The surface our binder covers lies on a DsbA family protein from Streptomyces. It is built mostly from helices, and it offers a hydrophobic patch bordered by charged and polar side chains.

Here is the target: MSDSSPVPPAAPVLDVWCDLQCSDCRSALDDLRALRARYGDRLELRLRHFPLEKHKHAFAAAQAAEEALEQGKGWAYAEAVLARVEELDRKGEPFLVGVAAELGLDAEEFDTALIDGRHILIVDADQAEGKAIGVTGTPTYVIDGQRLDGGKSQEGLRERAEEIVDRLLAGLDA

And here is the starting design, a minibinder of 76 residues: DEPYDNKPDKVTVEVDGEEYIVRVVVANKKLYLRVAEYGRYKIVYFEEELTKEEAIELAKEEGKEFVEEILEEENQ

Folding the sequences together gives this model.
Amino acid sequence: MSDSSPVPPAAPVLDVWCDLQCSDCRSALDDLRALRARYGDRLELRLRHFPLEKHKHAFAAAQAAEEALEQGKGWAYAEAVLARVEELDRKGEPFLVGVAAELGLDAEEFDTALIDGRHILIVDADQAEGKAIGVTGTPTYVIDGQRLDGGKSQEGLRERAEEIVDRLLAGLDA
Amino acid sequence: DEPYDNKPDKVTVEVDGEEYIVRVVVANKKLYLRVAEYGRYKIVYFEEELTKEEAIELAKEEGKEFVEEILEEENQ
Repeated sequence: MSDSSPVPPAAPVLDVWCDLQCSDCRSALDDLRALRARYGDRLELRLRHFPLEKHKHAFAAAQAAEEALEQGKGWAYAEAVLARVEELDRKGEPFLVGVAAELGLDAEEFDTALIDGRHILIVDADQAEGKAIGVTGTPTYVIDGQRLDGGKSQEGLRERAEEIVDRLLAGLDA
Repeated sequence: DEPYDNKPDKVTVEVDGEEYIVRVVVANKKLYLRVAEYGRYKIVYFEEELTKEEAIELAKEEGKEFVEEILEEENQ
């Protein structure tokens, strides 16, 4: 009796609390790939922003990913940035703009969004919500109100998420 | 939970005879500064609600320091 809203079956949502300058989030990309392969459209993965203050470019990267999301390539963008996190460390915002161009995003609109700070408040709100629900590091998965973090290895983090997803999907099929 | 206007302000700071534009957004007792030339952000936390005038003055002070930090990093 977790939800009071009787609507057509919707895919469960797994929130992935992420810092795009975080090497542990880079390591989680394999989990995301496996989750997509296993569940397809029966599971929605949603990027949530939790830029850590110690990472000089994480806040800008979060805004960039939000703009990419509005342009329909949010996860593709986030994954491309994480895969090359050393370039983000070294180059900062020019790297972020370059990734957008490589993905065929509207680079002029992308640059405008960063200059105007279009997504500052969205990233701030995510960070505040993450803190309020107990997120203290990245990556953190949240599904069905349950916060999962992997500690040192992230080993078992995907499997724990899968157990919850399987239970939720079984309930929908019943 | 009275953010200072959703429209970014701009302040100009001077470091070593050069002018830099700093964009300013205030939300949730935080000052978000972006140095336009470098696309770098700094978050300044404050304890009490600020008037617009106070936020602008803080942004000038913190923006100048931030530009100095960036320039120092660029020289390393």

Every structure and outcome we discuss reflects a computer model's view of the interface, and none was measured in a lab.

The binder meets the target mainly through its strands. Its Val25, Tyr32 and Tyr41 gather around the target's Ile120, and both tyrosines also touch the target's Phe59. Around them, the binder's Arg23, Lys30, Arg34 and Glu73 form salt bridges with the target's Asp116, Asp124, Glu93 and Lys56, respectively. All mutations are in the binder, and each variant is made from the running best and compared with it.

We begin with R34Q+E73A. The binder's Arg34 pairs with the target's Glu93, hydrogen-bonds to the backbone of its Leu114 and rests against its Ile115, while binder Glu73 pairs with target Lys56. This variant ranks far worse. The model can no longer place the binder with confidence. Removing two salt bridges is a plausible cause, but we cannot divide the blame between the mutations.

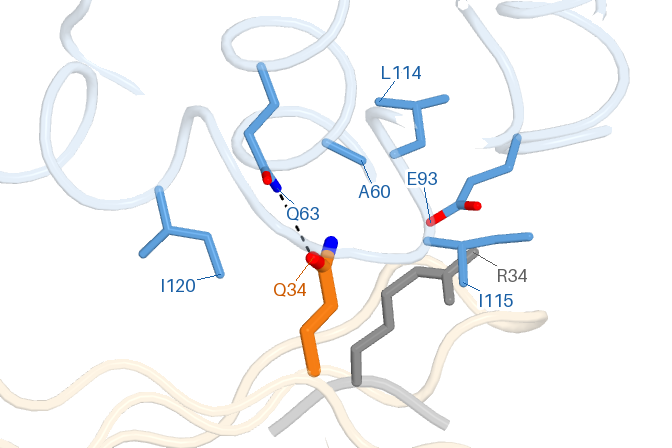
R34Q is shown near target Glu93, Leu114 and Ile115, with the old side chain in gray, the new one in orange and the target's residues in blue. The close-ups each come from a single predicted structure, whose polar contacts are dashed; the text counts only contacts that most of the models share.

Now take Y41W. On the binder's fourth strand, Tyr41 lies against the target's Phe59, Ala60, Gln63 and Ile120, with hydrogen bonds to Gln63 and the target's Leu114 backbone. The modelled interaction gets much stronger, and this becomes the running best. Tryptophan lies against the same neighbours and also reaches the target's Gly117. The hydrogen bonds disappear, and binder Tyr45 stops leaning on target Glu53, so the larger ring presumably fills this site well enough to outweigh those losses.

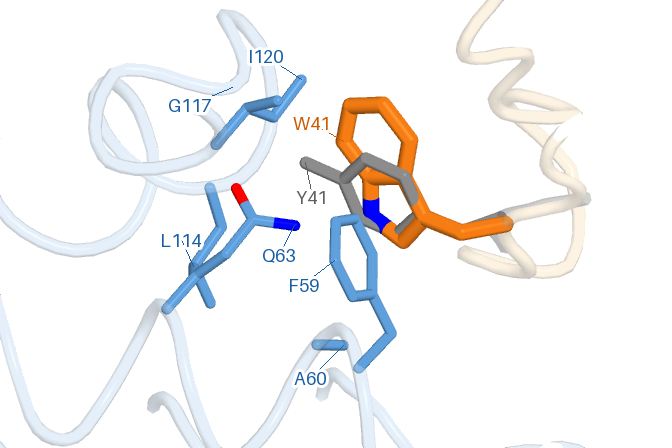
Y41W is shown among target Phe59, Ala60, Gln63, Leu114, Gly117 and Ile120.

With the tryptophan in place, we try R34V. Here the binder's arginine still pairs with the target's Glu93 and touches its Ile115. The mutation is predicted to impair binding severely, and no reliable arrangement of the complex emerges. Valine is at home in a strand, but it is short and uncharged, so it probably fails to replace the link to the glutamate.

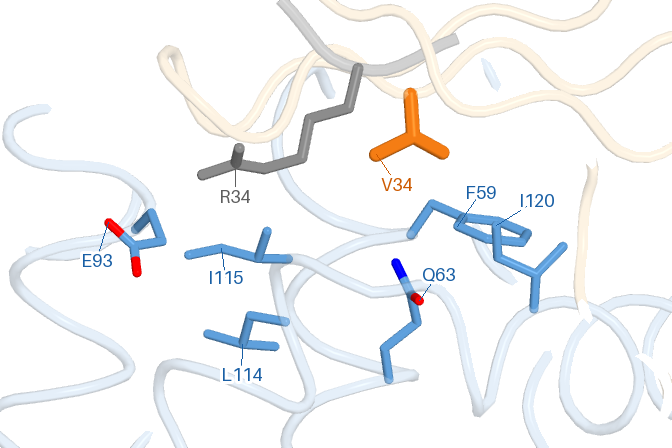
R34V appears with target residues including Glu93, Leu114 and Ile115.

What about R34K, replacing that same arginine beside the target's Glu93 and Ile115? It ranks about the same, and the running best keeps arginine. Lysine preserves the salt bridge and hydrogen-bonds to the target's Leu114 backbone. It gives up the contact with Ile115, which the binder's Arg23 now touches. Apparently either long, positive side chain can do this job.

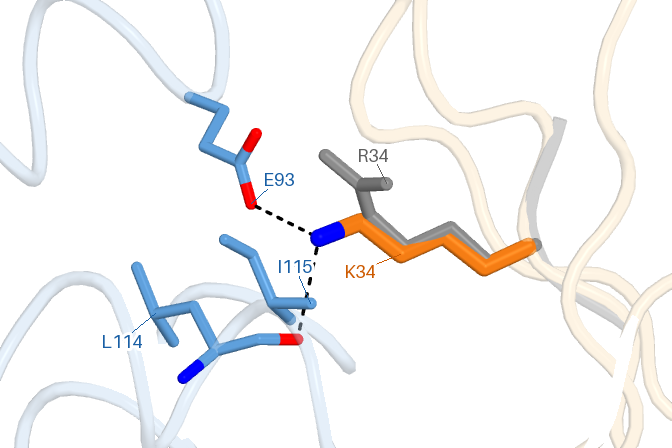
R34K is drawn beside target Glu93, Leu114 and Ile115.

R34M puts methionine where the arginine meets the target's Glu93 and Ile115. The modelled interaction becomes much weaker. Methionine still lies against Ile115, but it cannot form the salt bridge. That helps us separate the arginine's two roles: hydrophobic contact alone seems insufficient, and the charge is likely what matters.

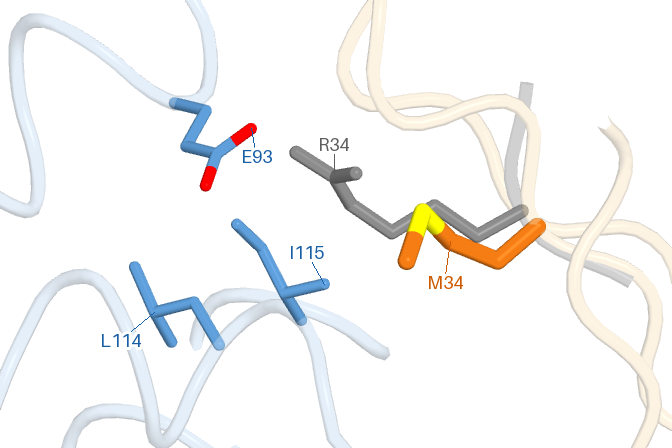
R34M is seen with target Glu93, Leu114 and Ile115.

We move to the fourth strand for R40W. The binder's Arg40 touches the target's Lys56 and His57, which brings its positive charge close to that of the lysine. The variant ranks far worse, and the model finds no placement it trusts. Tryptophan might be too bulky or rigid for this polar spot, though we have no new contacts to check that against. A pair of like charges does not guarantee that replacing one will help.

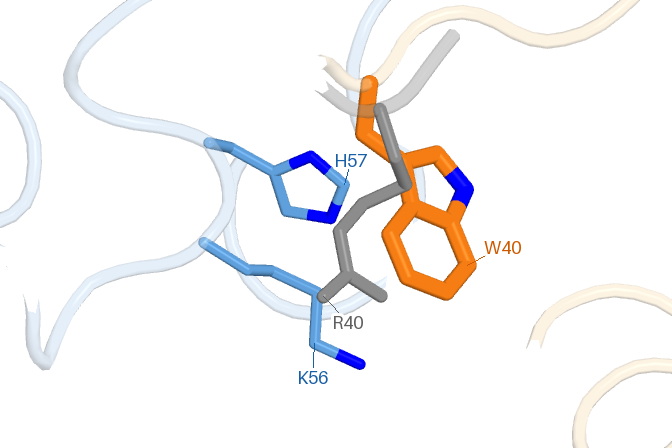
R40W is shown next to target Lys56 and His57.

Next comes N6L+Y32A. The binder's Asn6, in a loop, only grazes the target's Leu121. Binder Tyr32, on the third strand, sits against the target's Phe59, Ile120 and Asp124 and hydrogen-bonds to that aspartate. Together the mutations are predicted to impair binding greatly.

The leucine makes no lasting contact, and the binder shifts, leaving the alanine against the target's Ile120 and Leu121. The binder's Val25 slides from Ile120 to Leu121, and its Arg40 leaves target Lys56. I suspect the missing aromatic ring, although this pair does not isolate it.

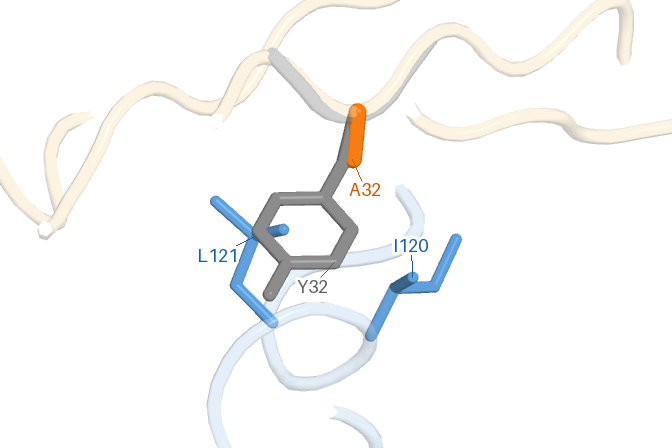
Y32A is shown with target Ile120 and Leu121, the old binder laid onto the new pose.

R34L returns us to the arginine that reaches the target's Glu93 and Ile115. With leucine, the modelled interaction is far weaker, and the binder's position becomes uncertain. As with valine and methionine, the likely trouble is that a hydrophobic side chain offers the glutamate no partner.

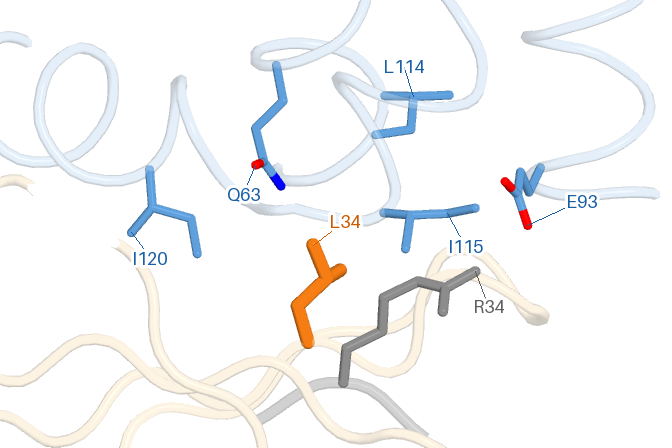
R34L appears alongside target Gln63, Glu93, Leu114, Ile115 and Ile120.

Consider R23E+N28R. The binder's Arg23, on the second strand, pairs with target Asp116, and its loop residue Asn28 hydrogen-bonds to target Asp124. This combination ranks far worse. The new glutamate merely brushes the target's Ile115, and the new arginine finds no stable partner. Elsewhere, binder Trp41 loses target Gly117, and binder Ile43 loses target Phe59. Placing a negative charge near Asp116 could contribute, as could losing the asparagine's hydrogen bond.

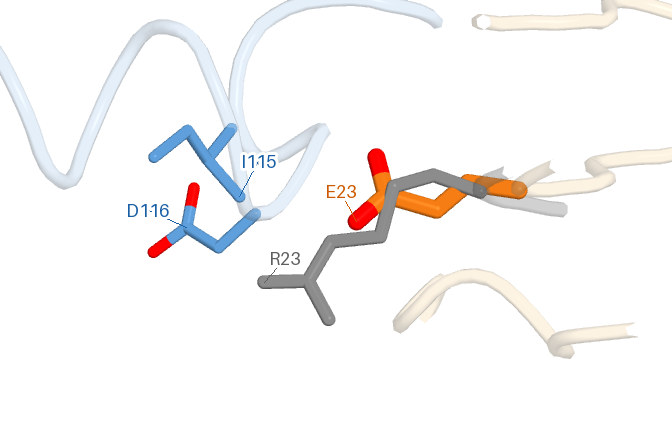
R23E is drawn near target Ile115 and Asp116.

Y32R replaces the tyrosine that touches the target's Phe59 and Ile120 and hydrogen-bonds to its Asp124. Predicted binding is badly impaired, with no dependable structure for the complex. In principle arginine could pair with the aspartate, but it is probably a poor substitute for an aromatic ring against the hydrophobic residues. That reading also fits the alanine variant.

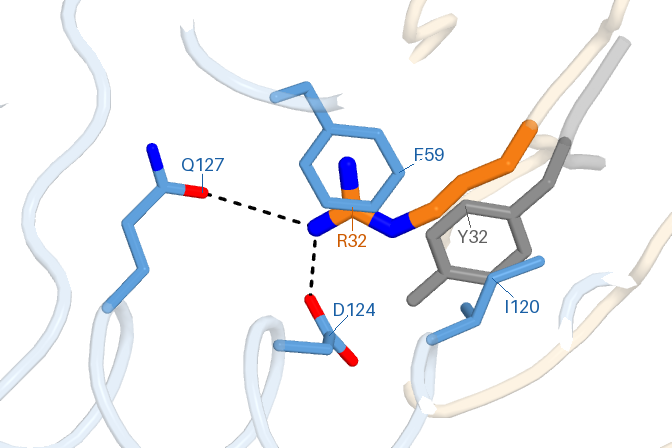
Y32R is shown with target Phe59, Ile120, Asp124 and Gln127.

On the second strand, V25F changes a valine that rests on the target's Ile120. The modelled interaction gets stronger, so V25F joins Y41W in the running best. Phenylalanine touches the same isoleucine, and the binder's Arg23 gains contact with target Ile115. The larger side chain may cover the hydrophobic patch more fully, though the contacts change too little to establish that.

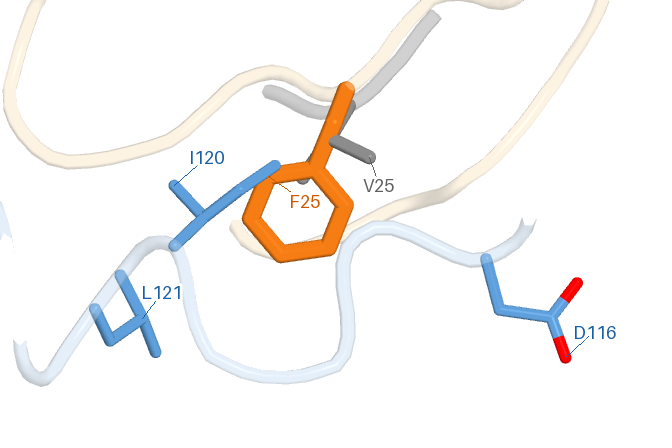
V25F is seen beside target Asp116, Ile120 and Leu121.

On this background we try R34E, again at the arginine that pairs with the target's Glu93 and touches its Ile115. It ranks worse. The new glutamate sits close to Glu93, so an attraction has presumably turned into a repulsion. The drop is smaller than for the hydrophobic replacements, but the running best has changed, so we should not conclude that glutamate suits the site better than they do.

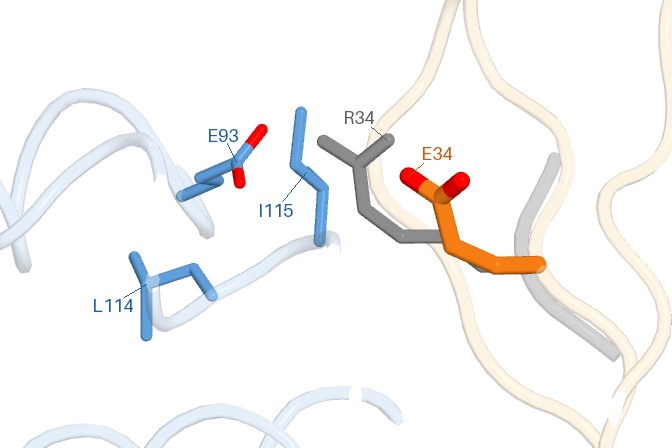
R34E is pictured with target Glu93, Leu114 and Ile115.

Now R23T+N28R. At this stage the binder's Arg23 pairs with the target's Asp116, lies against its Ile115 and hydrogen-bonds to that residue's backbone, while binder Asn28 still bonds to target Asp124. The pair is predicted to impair binding. Threonine makes only glancing contact with Ile115, and the arginine in the loop again has no consistent partner. Both positions lose polar interactions, and either loss could be responsible.

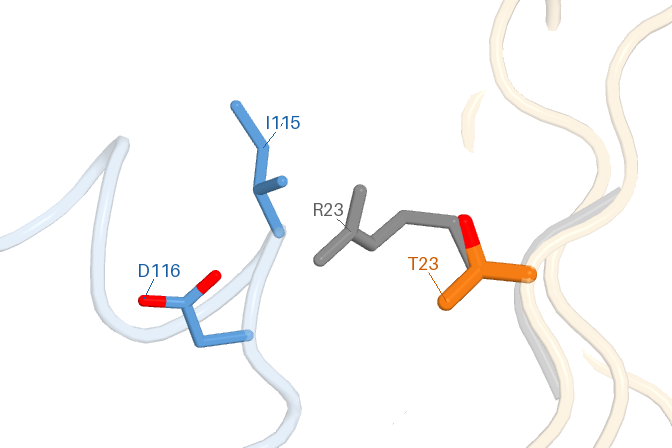
R23T appears near target Ile115 and Asp116.

K30N alters the third-strand lysine that forms a salt bridge with the target's Asp124. The modelled interaction is essentially unchanged, and we keep the lysine. Asparagine hydrogen-bonds to the same aspartate, which suggests that a neutral donor is enough here. So salt bridges need not be equally important: this one seems easier to spare than the one to the target's Glu93.

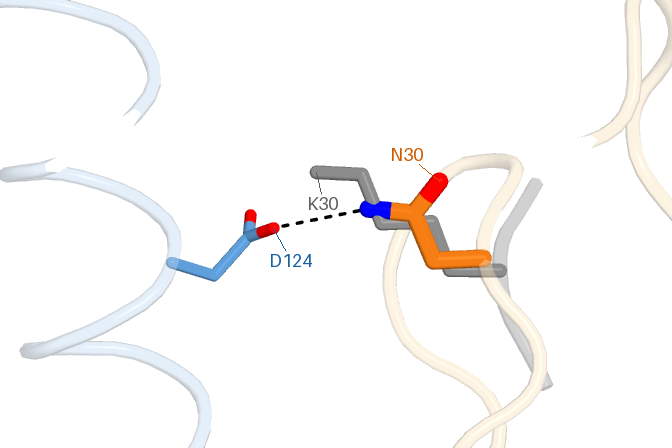
K30N is drawn with target Asp124.

In R23M+A27V, both mutations fall on the second strand. The binder's Arg23 engages the target's Ile115 and Asp116, while binder Ala27 scarcely reaches target Leu121. This variant ranks better, and both mutations enter the running best.

Methionine only skims Ile115, and the salt bridge is gone, but valine now sits against the target's Ile120 and Leu121. The added hydrophobic contact is a plausible explanation, though neither mutation is tested alone. We also learn that the binder can do without Arg23 in this setting, which raises some suspicion of N28R in the earlier pairs.

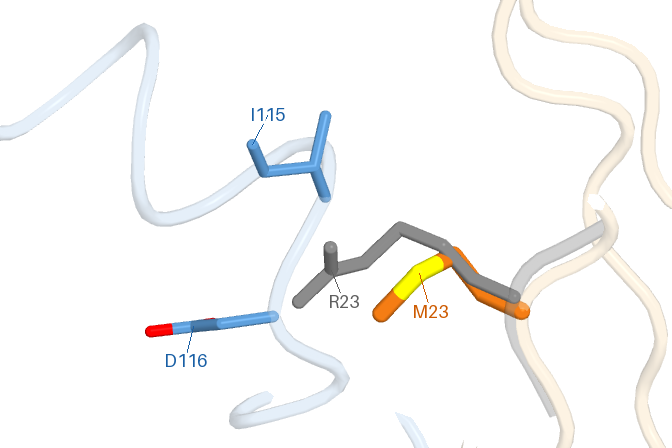
R23M is shown beside target Ile115 and Asp116.

E49P changes a glutamate in a binder loop that has no sustained contact with the target. The ranking holds about level, and the mutation is not carried forward. Proline makes no sustained contact either, and the loop apparently tolerates its more restricted backbone.

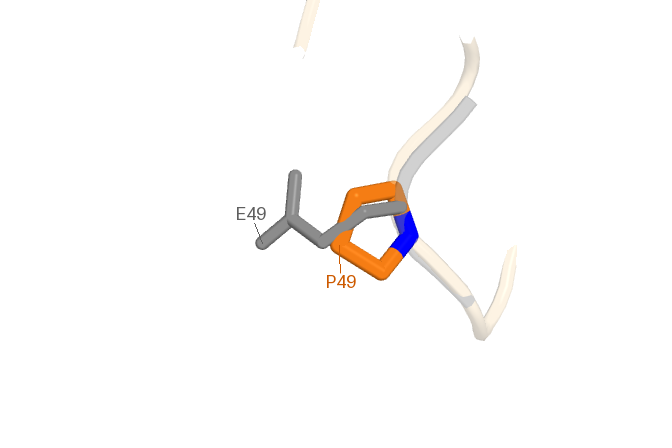
E49P is shown with no target residue close enough to draw.

E68K reverses a charge on the binder's helix, at a glutamate with no regular partner on the target. Predicted binding stays much the same, so the glutamate remains. Lysine finds no partner either, which probably explains why the sign of the charge matters so little here.

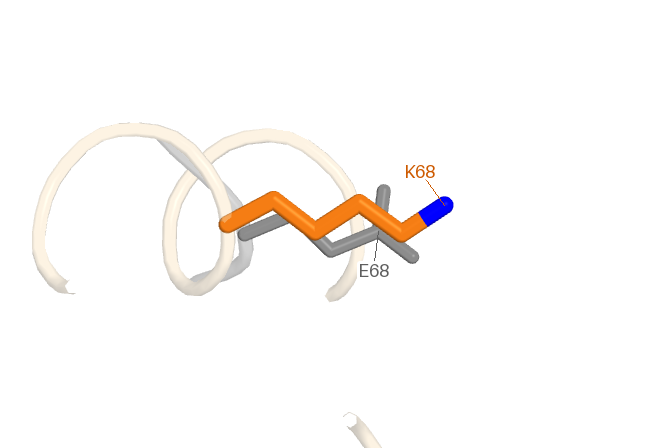
E68K is shown without target residues, as none lies near enough.

The overall best design therefore carries R23M+V25F+A27V+Y41W. It ranks far better than the start, and its interface is predicted with confidence. In this structure, the binder's Phe25 lies across the target's Asp116, Gly117 and Ile120.

Here is its sequence: DEPYDNKPDKVTVEVDGEEYIVMVFVVNKKLYLRVAEYGRWKIVYFEEELTKEEAIELAKEEGKEFVEEILEEENQ

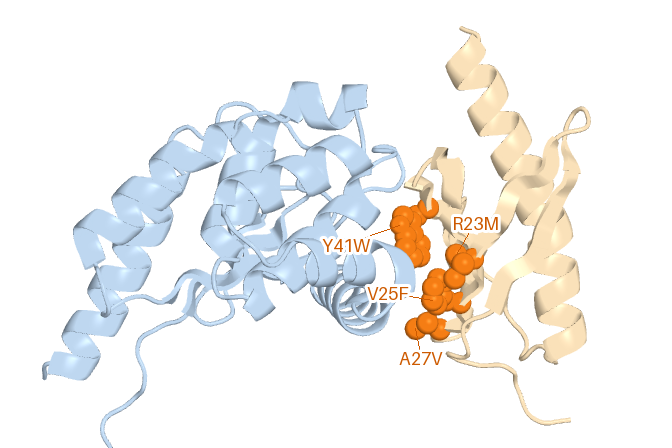
The whole final complex is shown with the target in pale blue, the binder in pale orange and the side chains that differ from the start as orange spheres.

So what does this target want from a binder? The predictions favor generous hydrophobic coverage around its Phe59, Ile120 and Leu121. On the binder, that means tryptophan at 41, phenylalanine at 25 and a retained tyrosine at 32, with valine at 27 favored in company with methionine at 23. They also favor a long, positive side chain at binder position 34, either arginine or lysine, facing the target's Glu93. The target's Asp124 appears well served by hydrogen-bond donors: that same tyrosine, asparagine at 28, and lysine or asparagine at 30.

The predictions argue against hydrophobic or acidic residues at binder position 34, against giving up the ring at 32, and against tryptophan in place of arginine at 40. Arginine at 28 is doubtful, though it appears only in paired mutations. Away from the interface, the mutations tried at binder positions 49 and 68 make little difference to the modelled interaction.